User: A glutamine flanked by two aspartates marks a loop in this site on Ubiquitin-related modifier 1 from Nosema bombycis. The binder is a nanobody, numbered sequentially along its chain.

Target: MLVKFSGASNEELNRTPLVLPNSFKKIKDLFEFLSKEHPETRESFLEVDGRVKDGTLVIVDDQDWELLGSEEYELKGEDIILISSLHGG

Starting nanobody: QVQLVESGGGLVQAGGSLRLSCAASGFTYPILYEAWYRQAPGKEREWVAAIIIVLGTLKYADSVKGRFTISRDNAKNTVYLQMNSLKPEDTAVYYCYVHSSGKYWGQGTQVTVSA

Predicted starting complex, target first:
Amino acid sequence: MLVKFSGASNEELNRTPLVLPNSFKKIKDLFEFLSKEHPETRESFLEVDGRVKDGTLVIVDDQDWELLGSEEYELKGEDIILISSLHGG
Amino acid sequence: QVQLVESGGGLVQAGGSLRLSCAASGFTYPILYEAWYRQAPGKEREWVAAIIIVLGTLKYADSVKGRFTISRDNAKNTVYLQMNSLKPEDTAVYYCYVHSSGKYWGQGTQVTVSA
Repeated sequence: MLVKFSGASNEELNRTPLVLPNSFKKIKDLFEFLSKEHPETRESFLEVDGRVKDGTLVIVDDQDWELLGSEEYELKGEDIILISSLHGG
Repeated sequence: QVQLVESGGGLVQAGGSLRLSCAASGFTYPILYEAWYRQAPGKEREWVAAIIIVLGTLKYADSVKGRFTISRDNAKNTVYLQMNSLKPEDTAVYYCYVHSSGKYWGQGTQVTVSA
């Protein structure tokens, strides 16, 4: 699966999609892994425990995750985009 | 106060066209994502098309690609769905969805396509 980022303060994260195995059951499990193994995601997107920061849009195969069950969404190999909307600088 | 107002629905024969509008007002936070959904009687709500505004991309469900076009008029803060080559299976209530500071839905507009 691909996980892409937009709006990160870390510009390398914005440029380079992460390629991850399709071994995560729920999207929250993916985000817990990302927060732990890719700590650069914690500045703009994820809390230490993998919860999504306020102002982050999560797109799952072109749909807003808020309409798909959010953290409890069961992954089927979709592409994921996390977008920080806190460009309030 | 935030409002989404859909219009442009109606009755049309198969092969015909309709243009739906969704006029947005009262948003003080930037709109990040806009979409059209539809729901036929006895069926679950179905995603049709989206504008992922922060990425500048347009996306379509396979069932409508080549027939429907989503677009936006920034000056009017209005989203459109141009529906061409309509089929009876396109019959549904069409809903506008916006993600901004929260999730917002319009009340829906009925589209009926007769054989």

How do they meet?

Model: Every structure and outcome here is a computational prediction, not a measurement. The target offers that loop, Asp62, Gln63 and Asp64, helix residues Glu66 and Leu67, and hydrophobic strand residues Leu57, Ile59, Ile81 and Ile83. The binder's Tyr33 lies against Ile59 and the loop, its CDR2 covers Ile81 and Ile83, and its CDR3 reaches Asp64 and Glu66.

User: Each trial alters the parent, the best design so far. What does Ile53Glu + Val54Asp do in CDR2?

Model: Predicted binding is stronger, and this becomes the parent. Binder position 53 makes no lasting contact either way, and Asp54 rests on the target's Ile83 as valine did, so the contacts leave the gain unexplained.

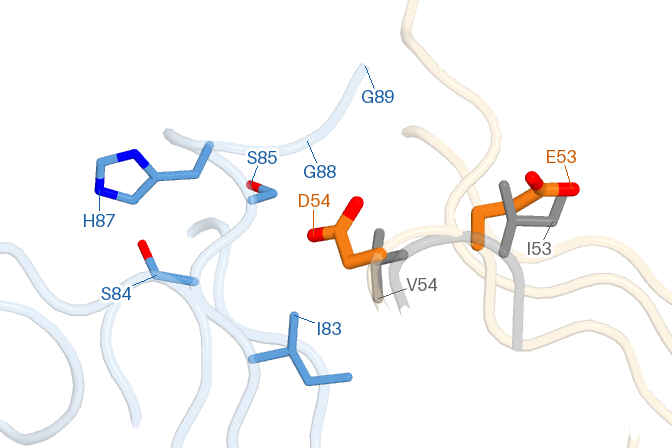
Ile53Glu + Val54Asp near target Ile83, Ser85 and His87, with old side chains gray, new ones orange and target residues blue. These views use one predicted model apiece and draw its polar contacts as dashes; only those that persist from model to model count as bonds in the text.

User: And Tyr33Ala + Asp54Glu?

Model: The pair is computed to be highly unfavorable, with no reliable pose. In CDR1, Tyr33 spans the target's Leu57, Ile59 and acidic loop and hydrogen-bonds to the Asp62 backbone. Alanine can do little of that, though Glu54 may share the blame.

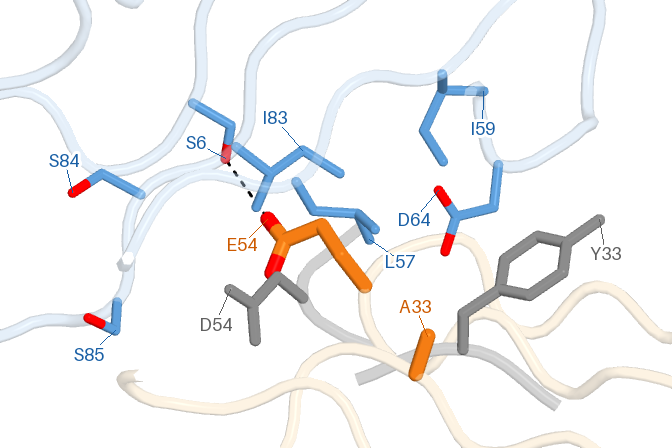
Tyr33Ala + Asp54Glu beside target Leu57, Ile59, Asp64 and Ile83.

User: What about Leu32Gly + Leu55Val?

Model: The ranking hardly moves, so the parent stays. The binder's leucines give up target Ser85, Ile81 and Ile83, but the pose shifts and its Ile52 settles against Asp62, perhaps compensating.

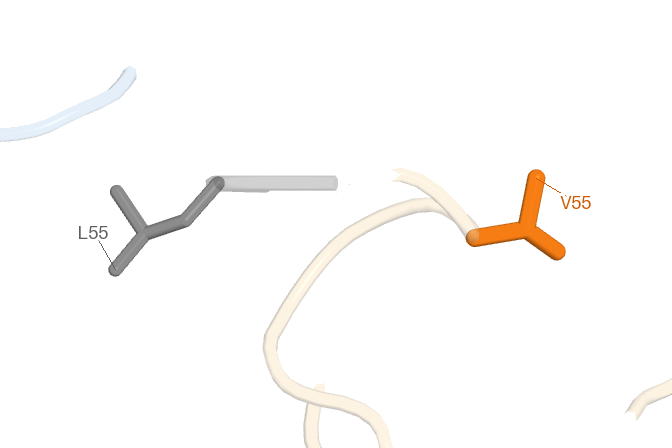
Leu55Val, with the old binder overlaid on the new pose and no target residue near enough to draw.

User: How does Ile52Phe + Asp54Ala fare?

Model: It ranks far lower. Phe52 presses on the target's Ile59 and Asp62, which isoleucine only brushed, while Ala54 merely grazes Ser6 and Ile83. The binder's Tyr33 and Tyr37 lose Gln63, so the bulky ring may disturb the fit.

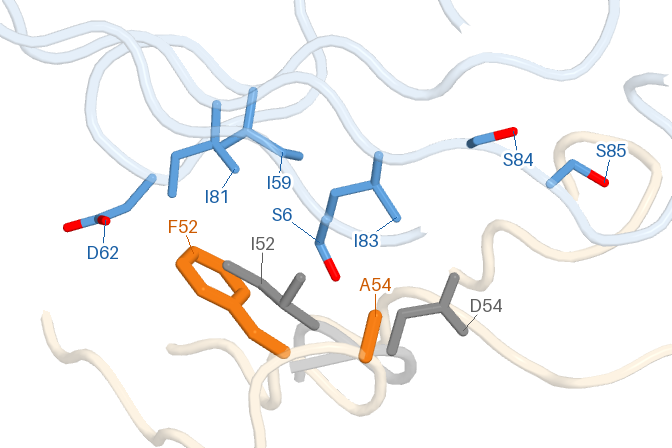
Ile52Phe + Asp54Ala among target Ile59, Asp62 and Ile83.

User: Asp54Ser + Tyr97Asn?

Model: Predicted binding is much weaker. In CDR3, Tyr97 hydrogen-bonds to the target's Asp64 and leans on Leu67, but the shorter asparagine holds neither. Ser54 scarcely reaches Ile83 and the pose moves, so either substitution could contribute.

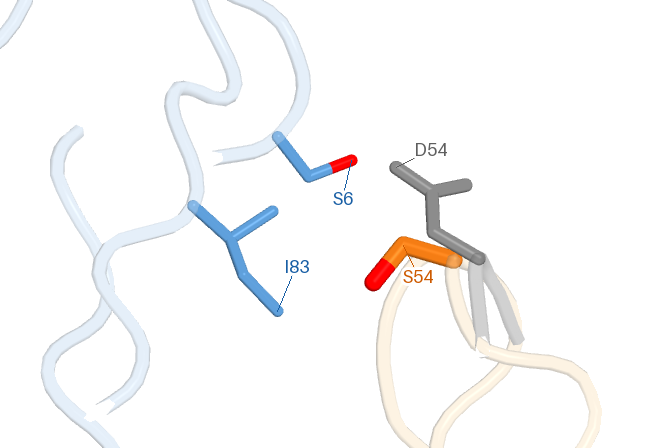
Asp54Ser near target Ser6 and Ile83.

User: What happens with Leu32Asp + His99Tyr?

Model: This is predicted to boost binding, and both are carried forward. His99 contacted the target's Leu57 and Asp64. In a shifted pose, Tyr99 lies on Leu57 and Ile83 and hydrogen-bonds to the backbone of Gly55, Ile83 and Ser85, suiting a patch that is both greasy and polar. Asp32 trades Ser85 for Ile83 and a hydrogen bond to His87. Elsewhere, the binder's Tyr37 switches its hydrogen bond from Gln63 to the Asp64 backbone.

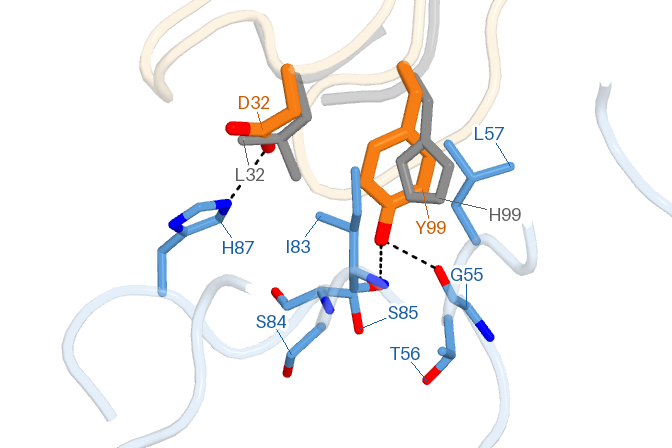
Leu32Asp + His99Tyr with target Gly55, Leu57, Ile83, Ser85 and His87.

User: And Asp32Leu + Tyr33Lys?

Model: The design ranks far lower and has no dependable pose. Leucine cannot keep Asp32's hydrogen bond to the target's His87. Lysine might seem suited to the acidic loop, but it lacks the ring that covers Leu57 and Ile59, probably the larger loss.

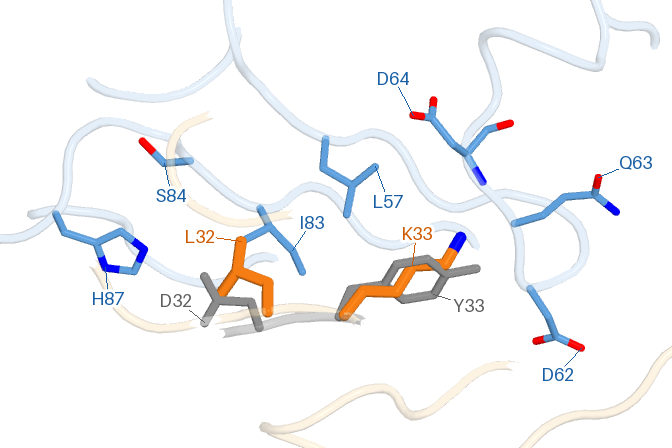
Asp32Leu + Tyr33Lys, overlaid on the earlier pose, near target Leu57, Asp62 and His87.

User: What of Asp54Gln + Tyr99Trp?

Model: Predicted binding is about the same, and the parent stands. Gln54 keeps aspartate's hydrogen bond to the target's Ser6 and adds others to the Gly7 and Ser84 backbone. Trp99 lies on Gly55, Thr56 and Leu57 without tyrosine's hydrogen bonds. The gains and losses may cancel.

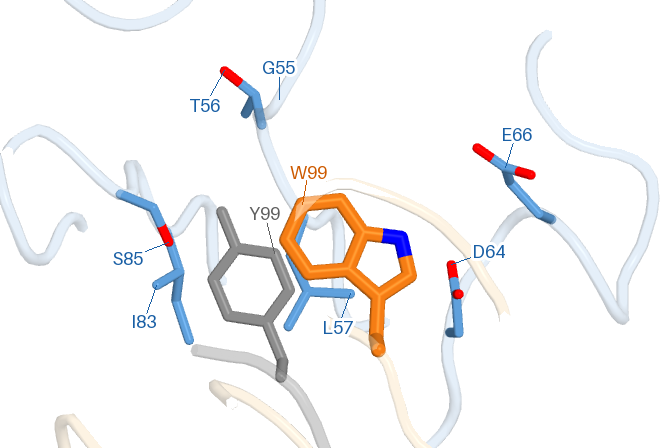
Tyr99Trp against target Gly55, Thr56 and Leu57.

User: Asp54Asn alone?

Model: The substitution is computed to be neutral and is not kept. Asn54 still touches the target's Ser6 but drops the hydrogen bond, suggesting that neither this bond nor the charge matters much.

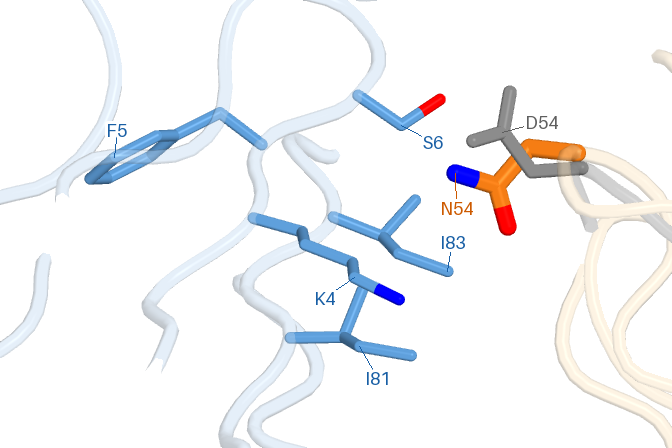
Asp54Asn near target Lys4, Ser6 and Ile83.

User: How about Ala50Thr + Tyr99Pro?

Model: They are predicted to diminish binding sharply. Thr50 gains a hydrogen bond to the backbone of the target's Asp62, which alanine only skimmed. Pro99 touches Leu57 and Asp64 but loses Ile83 and tyrosine's hydrogen bonds, and the pose shifts. Proline's rigidity may distort CDR3.

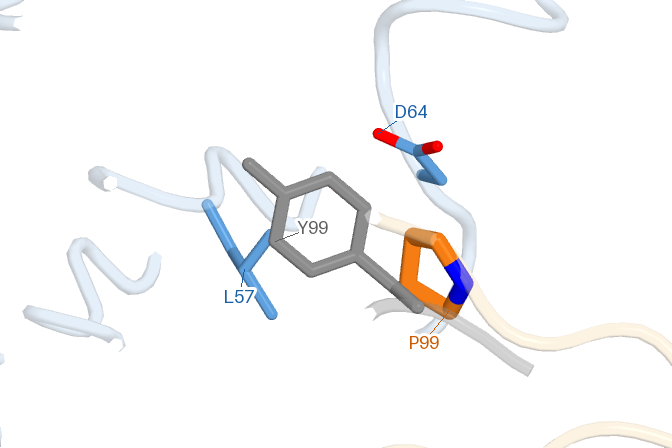
Tyr99Pro beside target Leu57 and Asp64.

User: Asp54Glu + Tyr99His?

Model: The pair is computed to be strongly unfavorable. Glu54 keeps the hydrogen bond to the target's Ser6 and reaches Ile83, but His99 retains only Leu57. The binder's Tyr29 and Asp32 also let go of His87 and Ile83, respectively. Neither substitution is isolated.

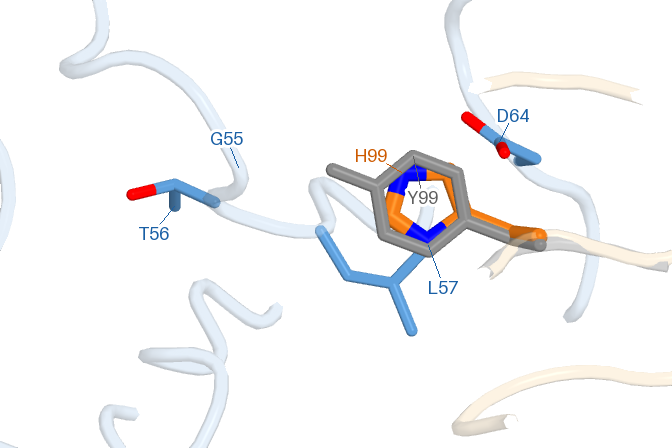
Tyr99His near target Gly55, Leu57 and Asp64.

User: What does Tyr33Trp + Leu55Asn do?

Model: Predicted binding is far weaker, and no convincing pose emerges. Tryptophan is aromatic but bulkier, and lacks tyrosine's hydroxyl, so it may fit poorly between the target's Ile59 and Asp62. Asn55 also replaces a hydrophobic partner of Ile81 with a polar one.

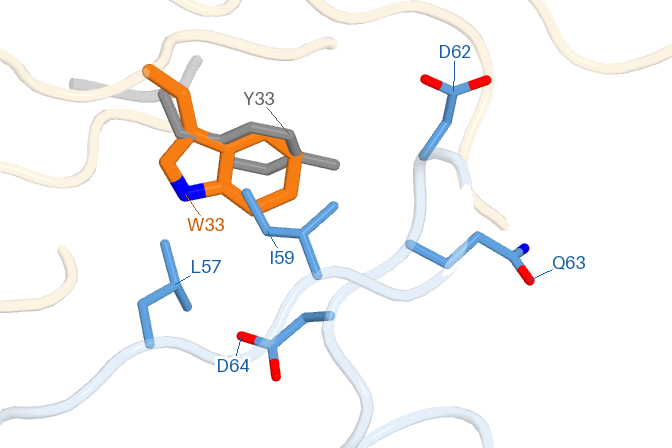
Tyr33Trp by target Leu57, Ile59 and Asp62.

User: And Leu55Tyr + Lys103Tyr?

Model: This ranks much lower, with the pose left uncertain. The binder's Lys103 forms salt bridges with the target's Asp64 and Glu66, which tyrosine cannot replace. A ring at position 55 may also crowd Ile81.

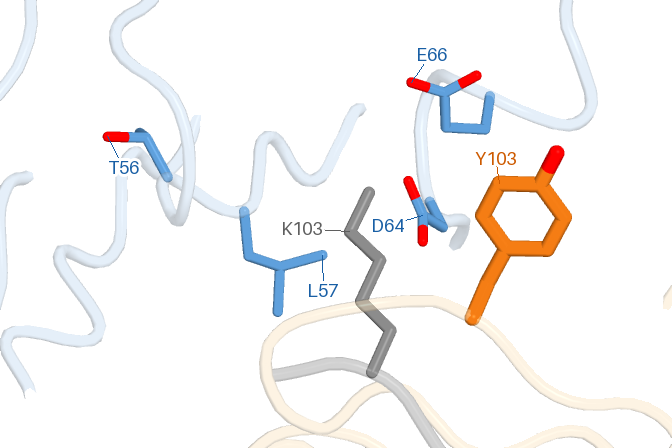
Lys103Tyr near target Leu57, Asp64 and Glu66.

User: Tyr29Phe + Tyr99Ala?

Model: The design ranks level with the parent, which stays. Phe29 leaves the target's His87 and Ala99 keeps only Leu57, while the binder's Tyr33 and Tyr37 regain Gln63. That may compensate, and Tyr99's hydrogen bonds appear not to be essential.

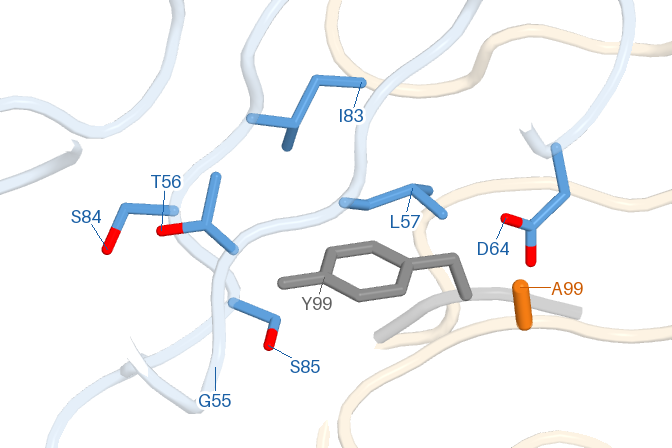
Tyr99Ala near target Gly55, Leu57, Ile83 and Ser85.

User: What about Asp54Val?

Model: Predicted binding is stronger, making this the new parent. Valine gives up the hydrogen bond to the target's Ser6 and nestles against Ile81 and Ile83, a natural hydrophobic match, while the binder's Ile52 gains Asp62. Since this restores the starting residue, the first trial's gain may have come from Glu53, though the pose has changed since.

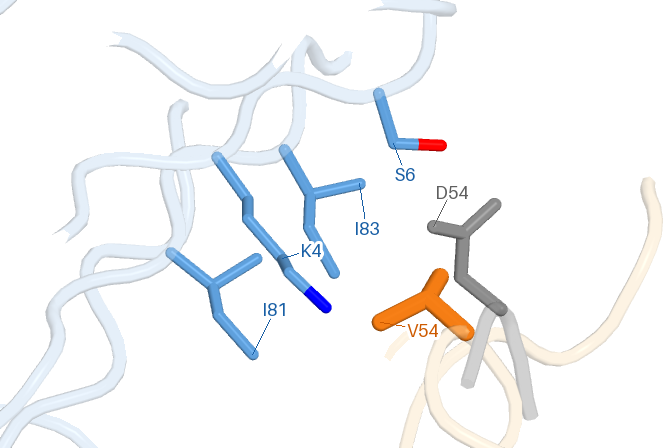
Asp54Val among target Ser6, Ile81 and Ile83.

User: Lys59Met + Tyr99Lys?

Model: The pair is predicted to diminish binding greatly. The binder's Met59 still touches the target's Asp62, but without a complementary charge. Lys99 gains a salt bridge to Glu66 while abandoning Leu57, Ile83 and the backbone hydrogen bonds, apparently a poor exchange.

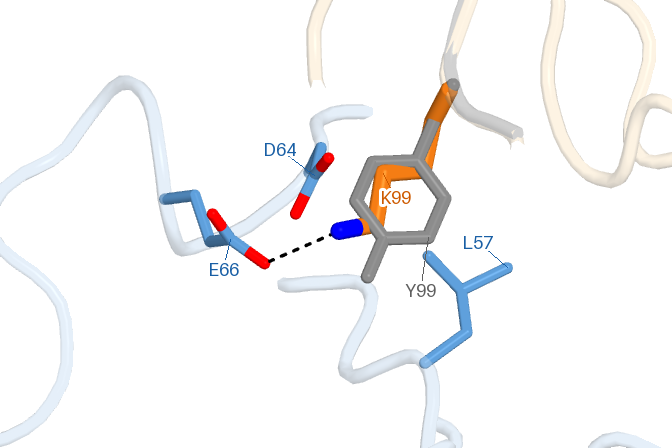
Tyr99Lys near target Leu57, Asp64 and Glu66.

User: And Ile52Val + Tyr99Pro?

Model: This is computed to be very unfavorable. The shorter Val52 loses the target's Asp62 and only brushes Ile83. Pro99 again sits on Leu57 and Asp64 in a shifted pose. Two large drops with different partners point toward proline, especially as alanine is tolerated.

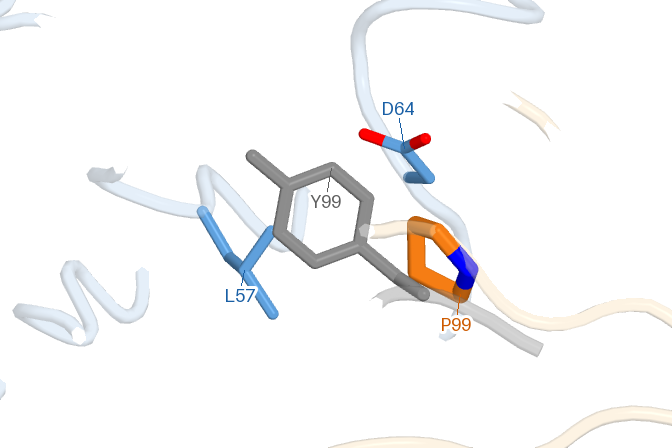
Tyr99Pro alongside target Leu57 and Asp64.

User: Which design is best overall, and what does this target want?

Model: The best carries Leu32Asp + Ile53Glu + His99Tyr and ranks far higher than the start, with a confidently predicted interface.

Final nanobody: QVQLVESGGGLVQAGGSLRLSCAASGFTYPIDYEAWYRQAPGKEREWVAAIIEVLGTLKYADSVKGRFTISRDNAKNTVYLQMNSLKPEDTAVYYCYVYSSGKYWGQGTQVTVSA

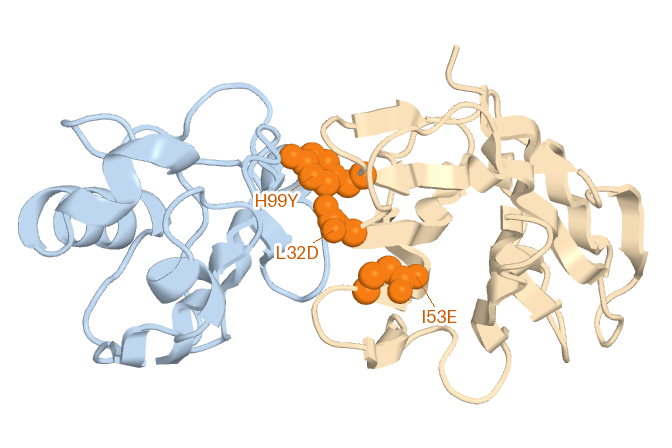
The whole final complex, with the target pale blue, the binder pale orange and side chains that differ from the start as orange spheres.

The predictions favor tyrosine at binder position 33, bridging the target's Leu57, Ile59 and Asp62. Every design replacing it loses its pose, though each has a second substitution. Around the acidic loop and helix, they favor keeping Lys103 for Asp64 and Glu66, Tyr97 for Asp64, and Ile52 and Lys59 for Asp62. The binder's framework residues Tyr37, Trp47 and Trp105 stay against the loop and Leu67 but go untested.

On the hydrophobic strands, valine is favored over aspartate at binder position 54, the clearest isolated gain. Tyr99, arriving with Asp32, suits Leu57, Ile83 and the nearby backbone, although designs with tryptophan or alanine there rank about equally. The predictions argue against proline or lysine at 99 and, with the same caution about paired substitutions, against a bulky ring at 52 or asparagine or tyrosine at 55.